Designing a minibinder for an FMN-binding protein

The target is an FMN-binding protein from Gammaproteobacteria.

Target sequence: MKALAALFLLMLSFPSFSNEEVYLSPDKFIDKTFSEEPEQHYFWLTKPHKSKVSSILGRKPNQIRIKYWGKGVRTAWILDEIGKEQPITVGITVEEDKIKGLHVLIYRESRGYEVKQSFFTEQYIGATLDKKLDLTQNIDGITGATLSVRALNKLARVALYLHKQSPFSRHEQTAALDKS

Starting binder: SDQNHTREEILDFIADLIEPYRENSRLRAEVQARLDALGEDSPALRIRIAYHDDRLAQILEDLRAAERMLQ

In silico complex, binder last:
Amino acid sequence: MKALAALFLLMLSFPSFSNEEVYLSPDKFIDKTFSEEPEQHYFWLTKPHKSKVSSILGRKPNQIRIKYWGKGVRTAWILDEIGKEQPITVGITVEEDKIKGLHVLIYRESRGYEVKQSFFTEQYIGATLDKKLDLTQNIDGITGATLSVRALNKLARVALYLHKQSPFSRHEQTAALDKS
Amino acid sequence: SDQNHTREEILDFIADLIEPYRENSRLRAEVQARLDALGEDSPALRIRIAYHDDRLAQILEDLRAAERMLQ
Repeated sequence: MKALAALFLLMLSFPSFSNEEVYLSPDKFIDKTFSEEPEQHYFWLTKPHKSKVSSILGRKPNQIRIKYWGKGVRTAWILDEIGKEQPITVGITVEEDKIKGLHVLIYRESRGYEVKQSFFTEQYIGATLDKKLDLTQNIDGITGATLSVRALNKLARVALYLHKQSPFSRHEQTAALDKS
Repeated sequence: SDQNHTREEILDFIADLIEPYRENSRLRAEVQARLDALGEDSPALRIRIAYHDDRLAQILEDLRAAERMLQ
């Protein structure tokens, strides 16, 4: 009885020490996204953009500017959102106003990590943002990872919104090419 | 360009850092108090403190960037 109780308490101690898991470093994500060195930019959240991002997140943004990388018609975003209790760091590639890739870079909780798997993240590929700031594709959730799925959905929507406002959006690049 | 901002916009950016600074400072202090009360090390609590320290460092960088735009 006492030996089993001690073993049970030891097992409880191990789950409480869960570590930060780096599945793909931010630097490696950027290197994989661009074959040539990208331009580094900051997106400043002026009031109209702050309002739209706030509506997507369901809270005021914690940042006044967001760093991103761009080349041609492609941008890369490294964004954080709290899942259940800890932030999830996600890398998102947008090209021609569509998600081209979504990767969980850093996960900091013991549960909900299934969102990193390709069967889930591949659902975002091809998604765009409609006029209501919703994804144009259904994202099937994962039982036991609801808060992590919601966080990733919010970040996908933010990345699509910001890309469309950037100089690397499809409309901006098309206009530049036509003038050359 | 998206890099040209009015003085009023820049002051709004600076003001927008107040709430995130206060929130991250408060949460860091709360986690530190939990760590102190625990009486032993906790990797999970240290990770939360490091996250808030990183956010506070980013807020400072953003403040300095906004202040440079006022000059």

All structures and binding effects here are computed, and only experiments could confirm them.

1. Problem: Up, down, or flat: predicted binding after E61W? Solution: Down. In the starting design, our current lead, E61 on binder helix 2 just grazes target R65, and tryptophan finds no steady partner there. New contacts form with target K60, N62 and Q86, but binder D12 loses its salt bridge to K47, F13 leaves L45, and I47 leaves N19. The bulky ring seems to disturb the interface while adding nothing itself.

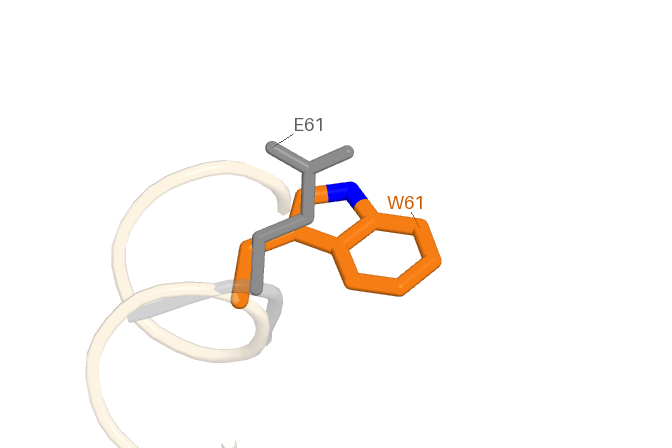
E61W, with the old side chain in gray and the new one in orange; target residues, blue in these close-ups, are too distant to appear. In every panel, a dashed line is a polar contact in that particular model; the description keeps to bonds found in a majority of the models.

2. Problem: Quick sanity check on E61I: predicted gain, loss, or wash? Solution: A wash. Isoleucine brushes target R65 as lightly as glutamate does, and the backbone of binder A44 picks up a hydrogen bond to target Q86. The negative charge at position 61 appears dispensable, and the current lead stands.

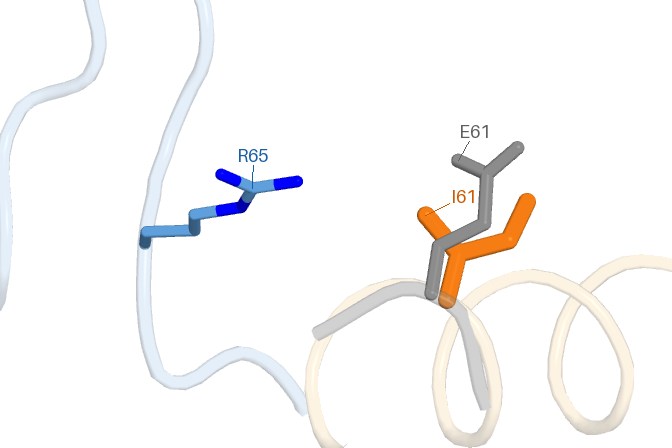
E61I beside target R65.

3. Problem: Explain whether the A44G variant is predicted to gain or lose affinity compared with the current lead. Solution: It gains predicted affinity and becomes the current lead. Neither alanine nor glycine at this helix 2 position holds a steady target contact, but the binder settles differently. Its D2 now lies against target W44 and hydrogen-bonds to it, while its I47 trades target N19 for R108. Removing the methyl group may permit a better seating, though no direct contact explains the gain.

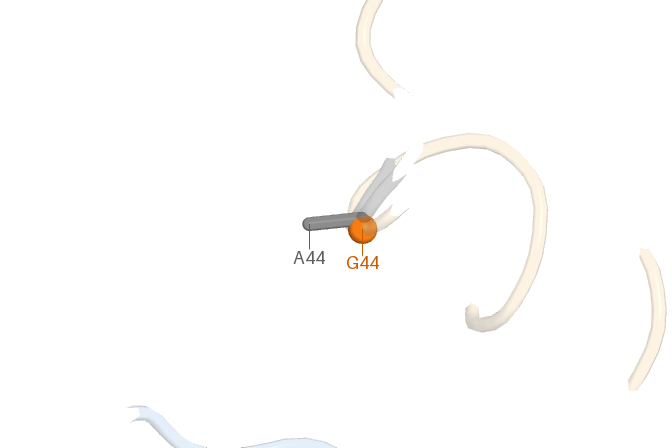
A44G, with the old binder overlaid on the new pose and no target residue near enough to draw.

4. Problem: Is modelled binding up, down, or flat after F13D? Solution: Far down. On binder helix 1, F13 covers a largely nonpolar patch made of target W44, L45, T46 and I64. Aspartate keeps only I64 and forms a salt bridge to K50. The binder moves, gaining contacts through H5 and D16 but losing D2's hold on W44 and the D12 bridge to K47. A new ion pair is evidently poor compensation for the ring that buried this patch.

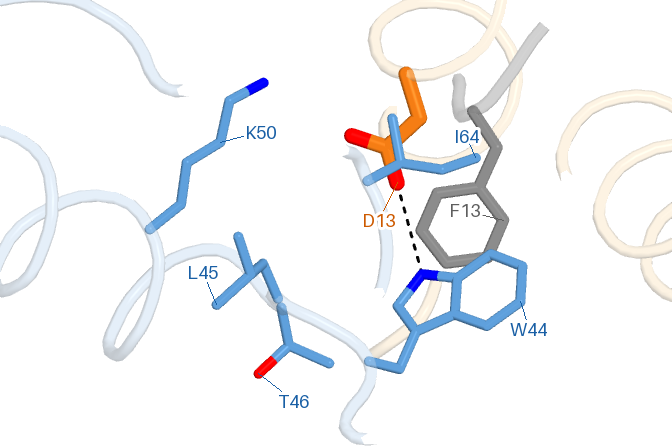
F13D among target W44, L45, T46, K50 and I64.

5. Problem: Is R46K a computed gain, loss, or wash? Solution: A wash, so the current lead stays. Position 46 on binder helix 2 makes no lasting target contact as either arginine or lysine. The change keeps a long, positive side chain, which probably leaves little for the target to notice.

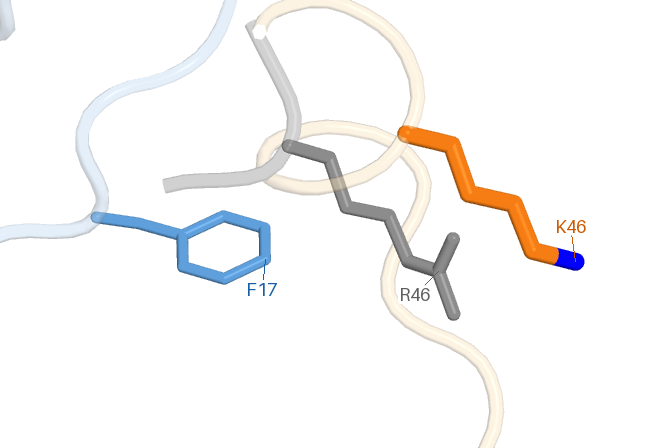
R46K near target F17.

6. Problem: Would the Y51M variant be expected to gain or lose affinity against the current lead? Solution: It loses a great deal in the prediction. Y51 on binder helix 2 rests against target D80, P87 and R108, whereas methionine reaches only P87. The pose also changes, separating binder I47 from R108 and binder D2 from W44. A broad aromatic ring suits proline and arginine neighbors, and a narrow, flexible chain seems unable to span the same surface.

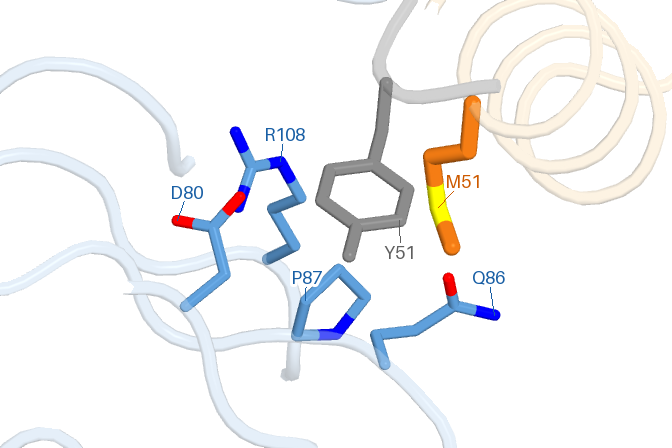
Y51M with target D80, Q86, P87 and R108.

7. Problem: Up, down, or flat: computed binding after E61P? Solution: Sharply down. Proline still skims target R65, but the binder repositions. It gains contacts with target T46, K47 and W44, while its P20 leaves N62, its I47 leaves R108, and its D2 loses the hydrogen bond to W44. Proline lacks the backbone NH that a helix needs, so distortion of helix 2 is a likely cause. With tryptophan unfavorable and isoleucine tolerated, position 61 seems to matter mainly for how it affects its surroundings.

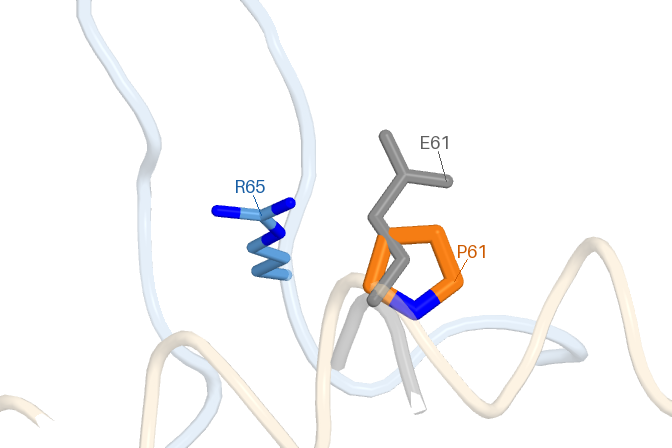
E61P beside target R65, with the old binder overlaid on the new pose.

8. Problem: A quick check on D2M: gain, loss, or wash in the model? Solution: A wash. D2, in the binder's N-terminal loop, touches and hydrogen-bonds to target W44, and methionine does neither reliably. That contact therefore seems to be worth little, and it is unlikely to explain the earlier gain from A44G. The current lead keeps D2.

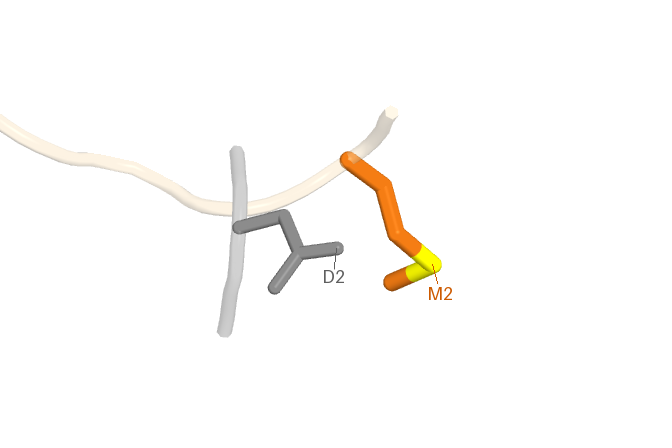
D2M, with the old binder overlaid on the new pose and no target residue within drawing range.

9. Problem: Explain whether the D62N variant gains or loses modelled affinity relative to the current lead. Solution: It loses heavily. D62 on binder helix 2 sits against target I64 and R65 and forms a salt bridge with R65. With asparagine, the complex cannot be placed with confidence, so there are no new contacts to interpret. The two side chains are almost the same size, which points to the negative charge as the important feature.

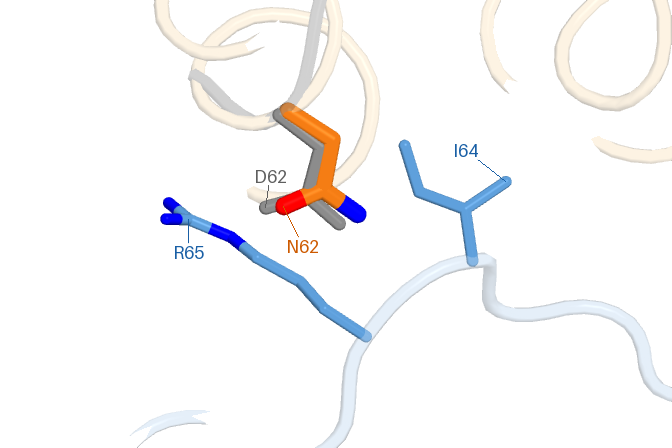
D62N by target I64 and R65, with the variant superimposed on the earlier design's pose.

10. Problem: Does predicted binding go up, go down, or stay flat after A65K? Solution: It goes far down. The small A65 on binder helix 2 tucks against target W44, and the lysine variant yields no trustworthy binding arrangement. A long side chain may not fit here, and its positive charge could be repelled by nearby target R65. This variant cannot separate size from charge.

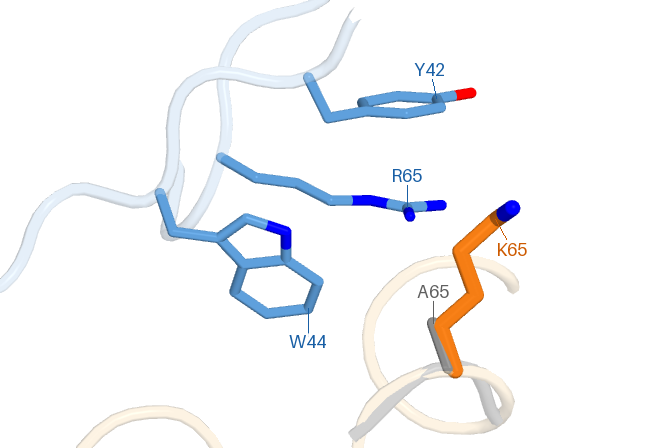
A65K near target Y42, W44 and R65, with the variant superimposed on the earlier design's pose.

11. Problem: Quick sanity check on R48Y: expected gain, loss, or wash? Solution: A loss. Both arginine and tyrosine at this helix 2 position lean on target Q86, but the binder shifts. Its Q3 takes over from D2 at target W44, its H5 reaches T46, and its D12 loses the salt bridge to K47. Arginine's flexibility may suit this polar loop better than a rigid ring, although the local contact alone does not account for the drop.

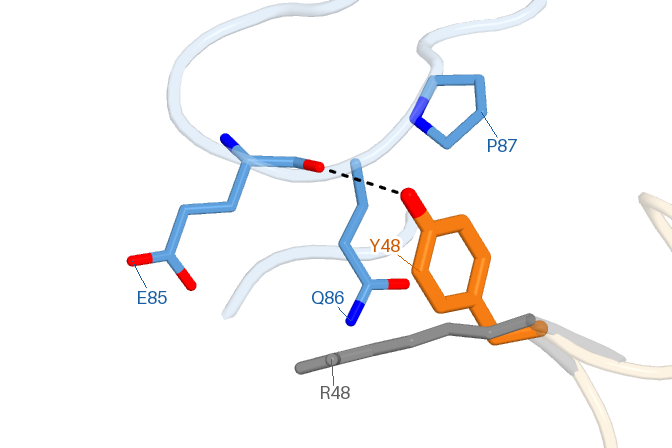
R48Y with target E85, Q86 and P87, the old binder overlaid on the new pose.

12. Problem: Compared with the current lead, does the Q58M variant gain or lose computed affinity? Solution: It loses by a wide margin. Glutamine and methionine at this helix 2 position both make only glancing contact with target Q63. The binder nevertheless moves, parting its Y51 from target R108 and its D2 from W44. The polar amide may help maintain the pose, but the contacts do not explain so large an effect.

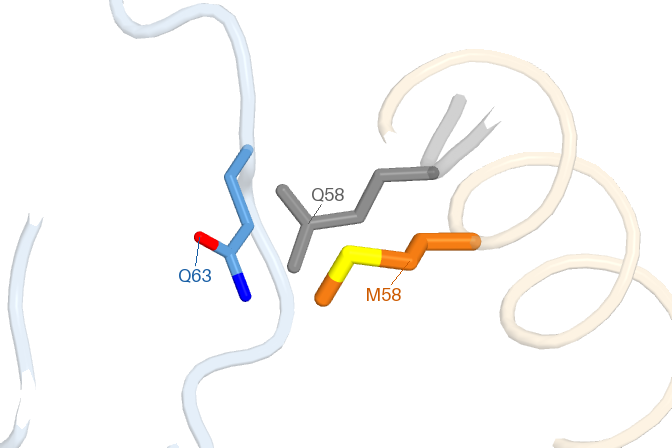
Q58M next to target Q63.

13. Problem: Up, down, or flat: modelled binding after P20L? Solution: Up, and this variant, A44G/P20L, becomes the current lead. P20 on binder helix 1 touches only target N62, while leucine extends across N62, Q63 and I64. In the adjusted pose, binder D16 nestles against K50 and I64, and binder E9 meets T46. The D2 contact with W44 and the Y51 contact with R108 are lost. Leucine probably helps by covering more of this target loop, and replacing proline may also steady the helix.

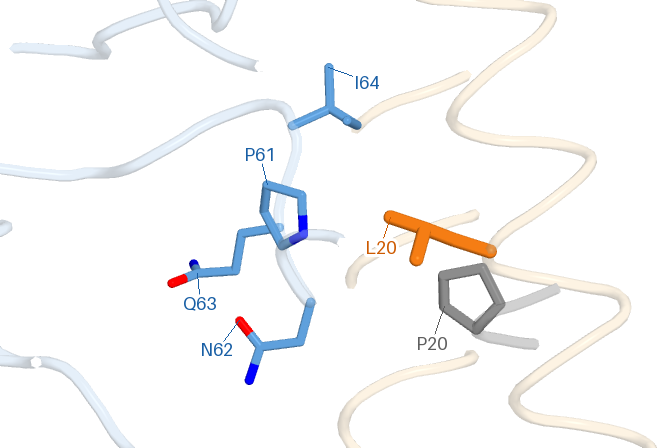
P20L against target P61, N62, Q63 and I64.

14. Problem: Gain, loss, or wash: what is predicted for D62T? Solution: A loss. Threonine on binder helix 2 still touches target R65 but cannot form aspartate's salt bridge. Contacts also vanish between binder H5 and target W44, E9 and T46, and D12 and K47. The drop is milder than for D62N, though the current lead has changed since then. Both neutral replacements fare worse, supporting a need for negative charge opposite R65.

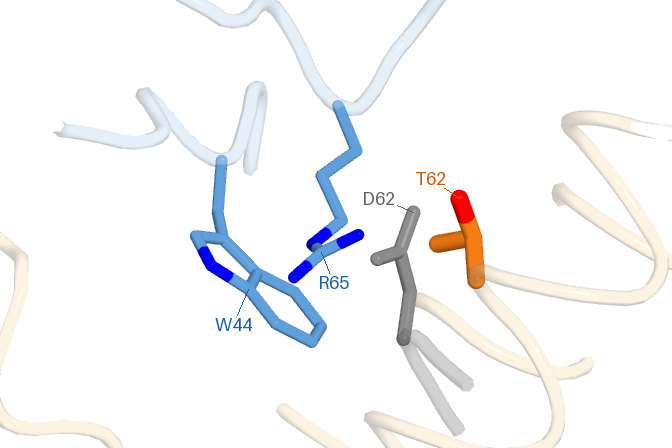
D62T with target W44 and R65.

15. Problem: Explain whether the I47T variant should gain or lose predicted affinity against the current lead. Solution: Neither; predicted affinity is about the same. I47 on binder helix 2 contacts target N19 and R108, and the smaller threonine retains only R108. These polar neighbors apparently have little need for a large hydrophobic partner. The current lead keeps isoleucine.

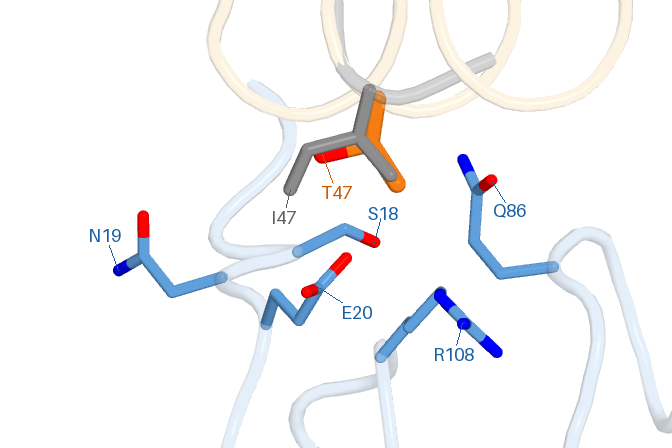
I47T among target S18, N19, E20, Q86 and R108.

16. Problem: Is computed binding up, down, or flat after R55K? Solution: Flat. R55 on binder helix 2 hydrogen-bonds to the backbone of target N62 and lies along Q63. Lysine instead rests on N62 and forms a salt bridge with target D80, while binder L20 slips off I64. The gains and losses appear to cancel, and arginine stays.

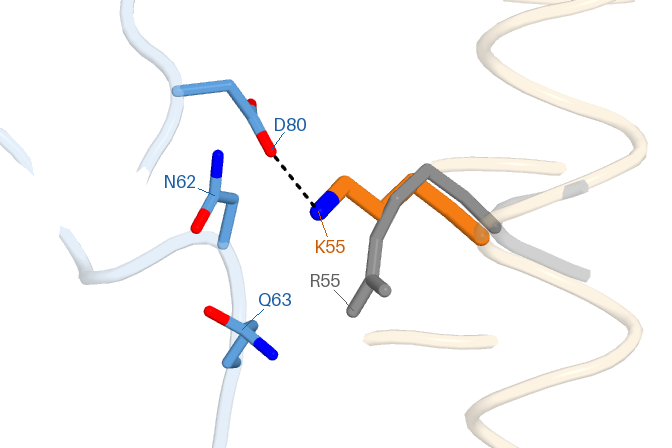
R55K with target N62, Q63 and D80.

The best design overall is A44G/P20L. It is predicted to bind far better than the starting design, and its interface is modelled with confidence.

Final binder: SDQNHTREEILDFIADLIELYRENSRLRAEVQARLDALGEDSPGLRIRIAYHDDRLAQILEDLRAAERMLQ

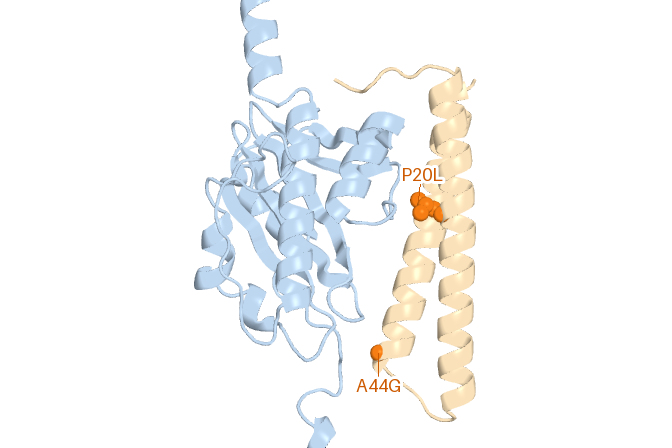
The whole final complex, with the target in pale blue, the binder in pale orange, and the side chains that differ from the start as orange spheres.

What does this target want? The predictions favor nonpolar coverage around target W44 and I64. On the binder, that means an aromatic F13 over W44, L45, T46 and I64, leucine at 20 along the N62 to I64 loop, and a small A65 against W44. Binder L17, A66 and M69 add to this cover, though they are untested. A second aromatic, Y51, is favored by target P87, and in the final design it also hydrogen-bonds to target N62.

The predictions also favor acidic side chains facing the target's basic ones. Binder D62 opposite target R65 has the strongest support, while the final salt bridges from binder D12, D16 and E19 to target K47, K50 and K60 are not probed directly. Near target E85 and Q86, the preferred binder residues are arginine at 48 and glycine at 44, whose backbone hydrogen-bonds to Q86 in the final model. Binder positions 2, 46, 47 and 55 tolerate the replacements tried.

The changes to avoid, by these predictions, are giving up the rings at binder positions 13 and 51, neutralizing 62, and putting lysine at 65 or tyrosine at 48. Methionine at 58 and proline or tryptophan at 61 are also disfavored, even though those positions hardly meet the target.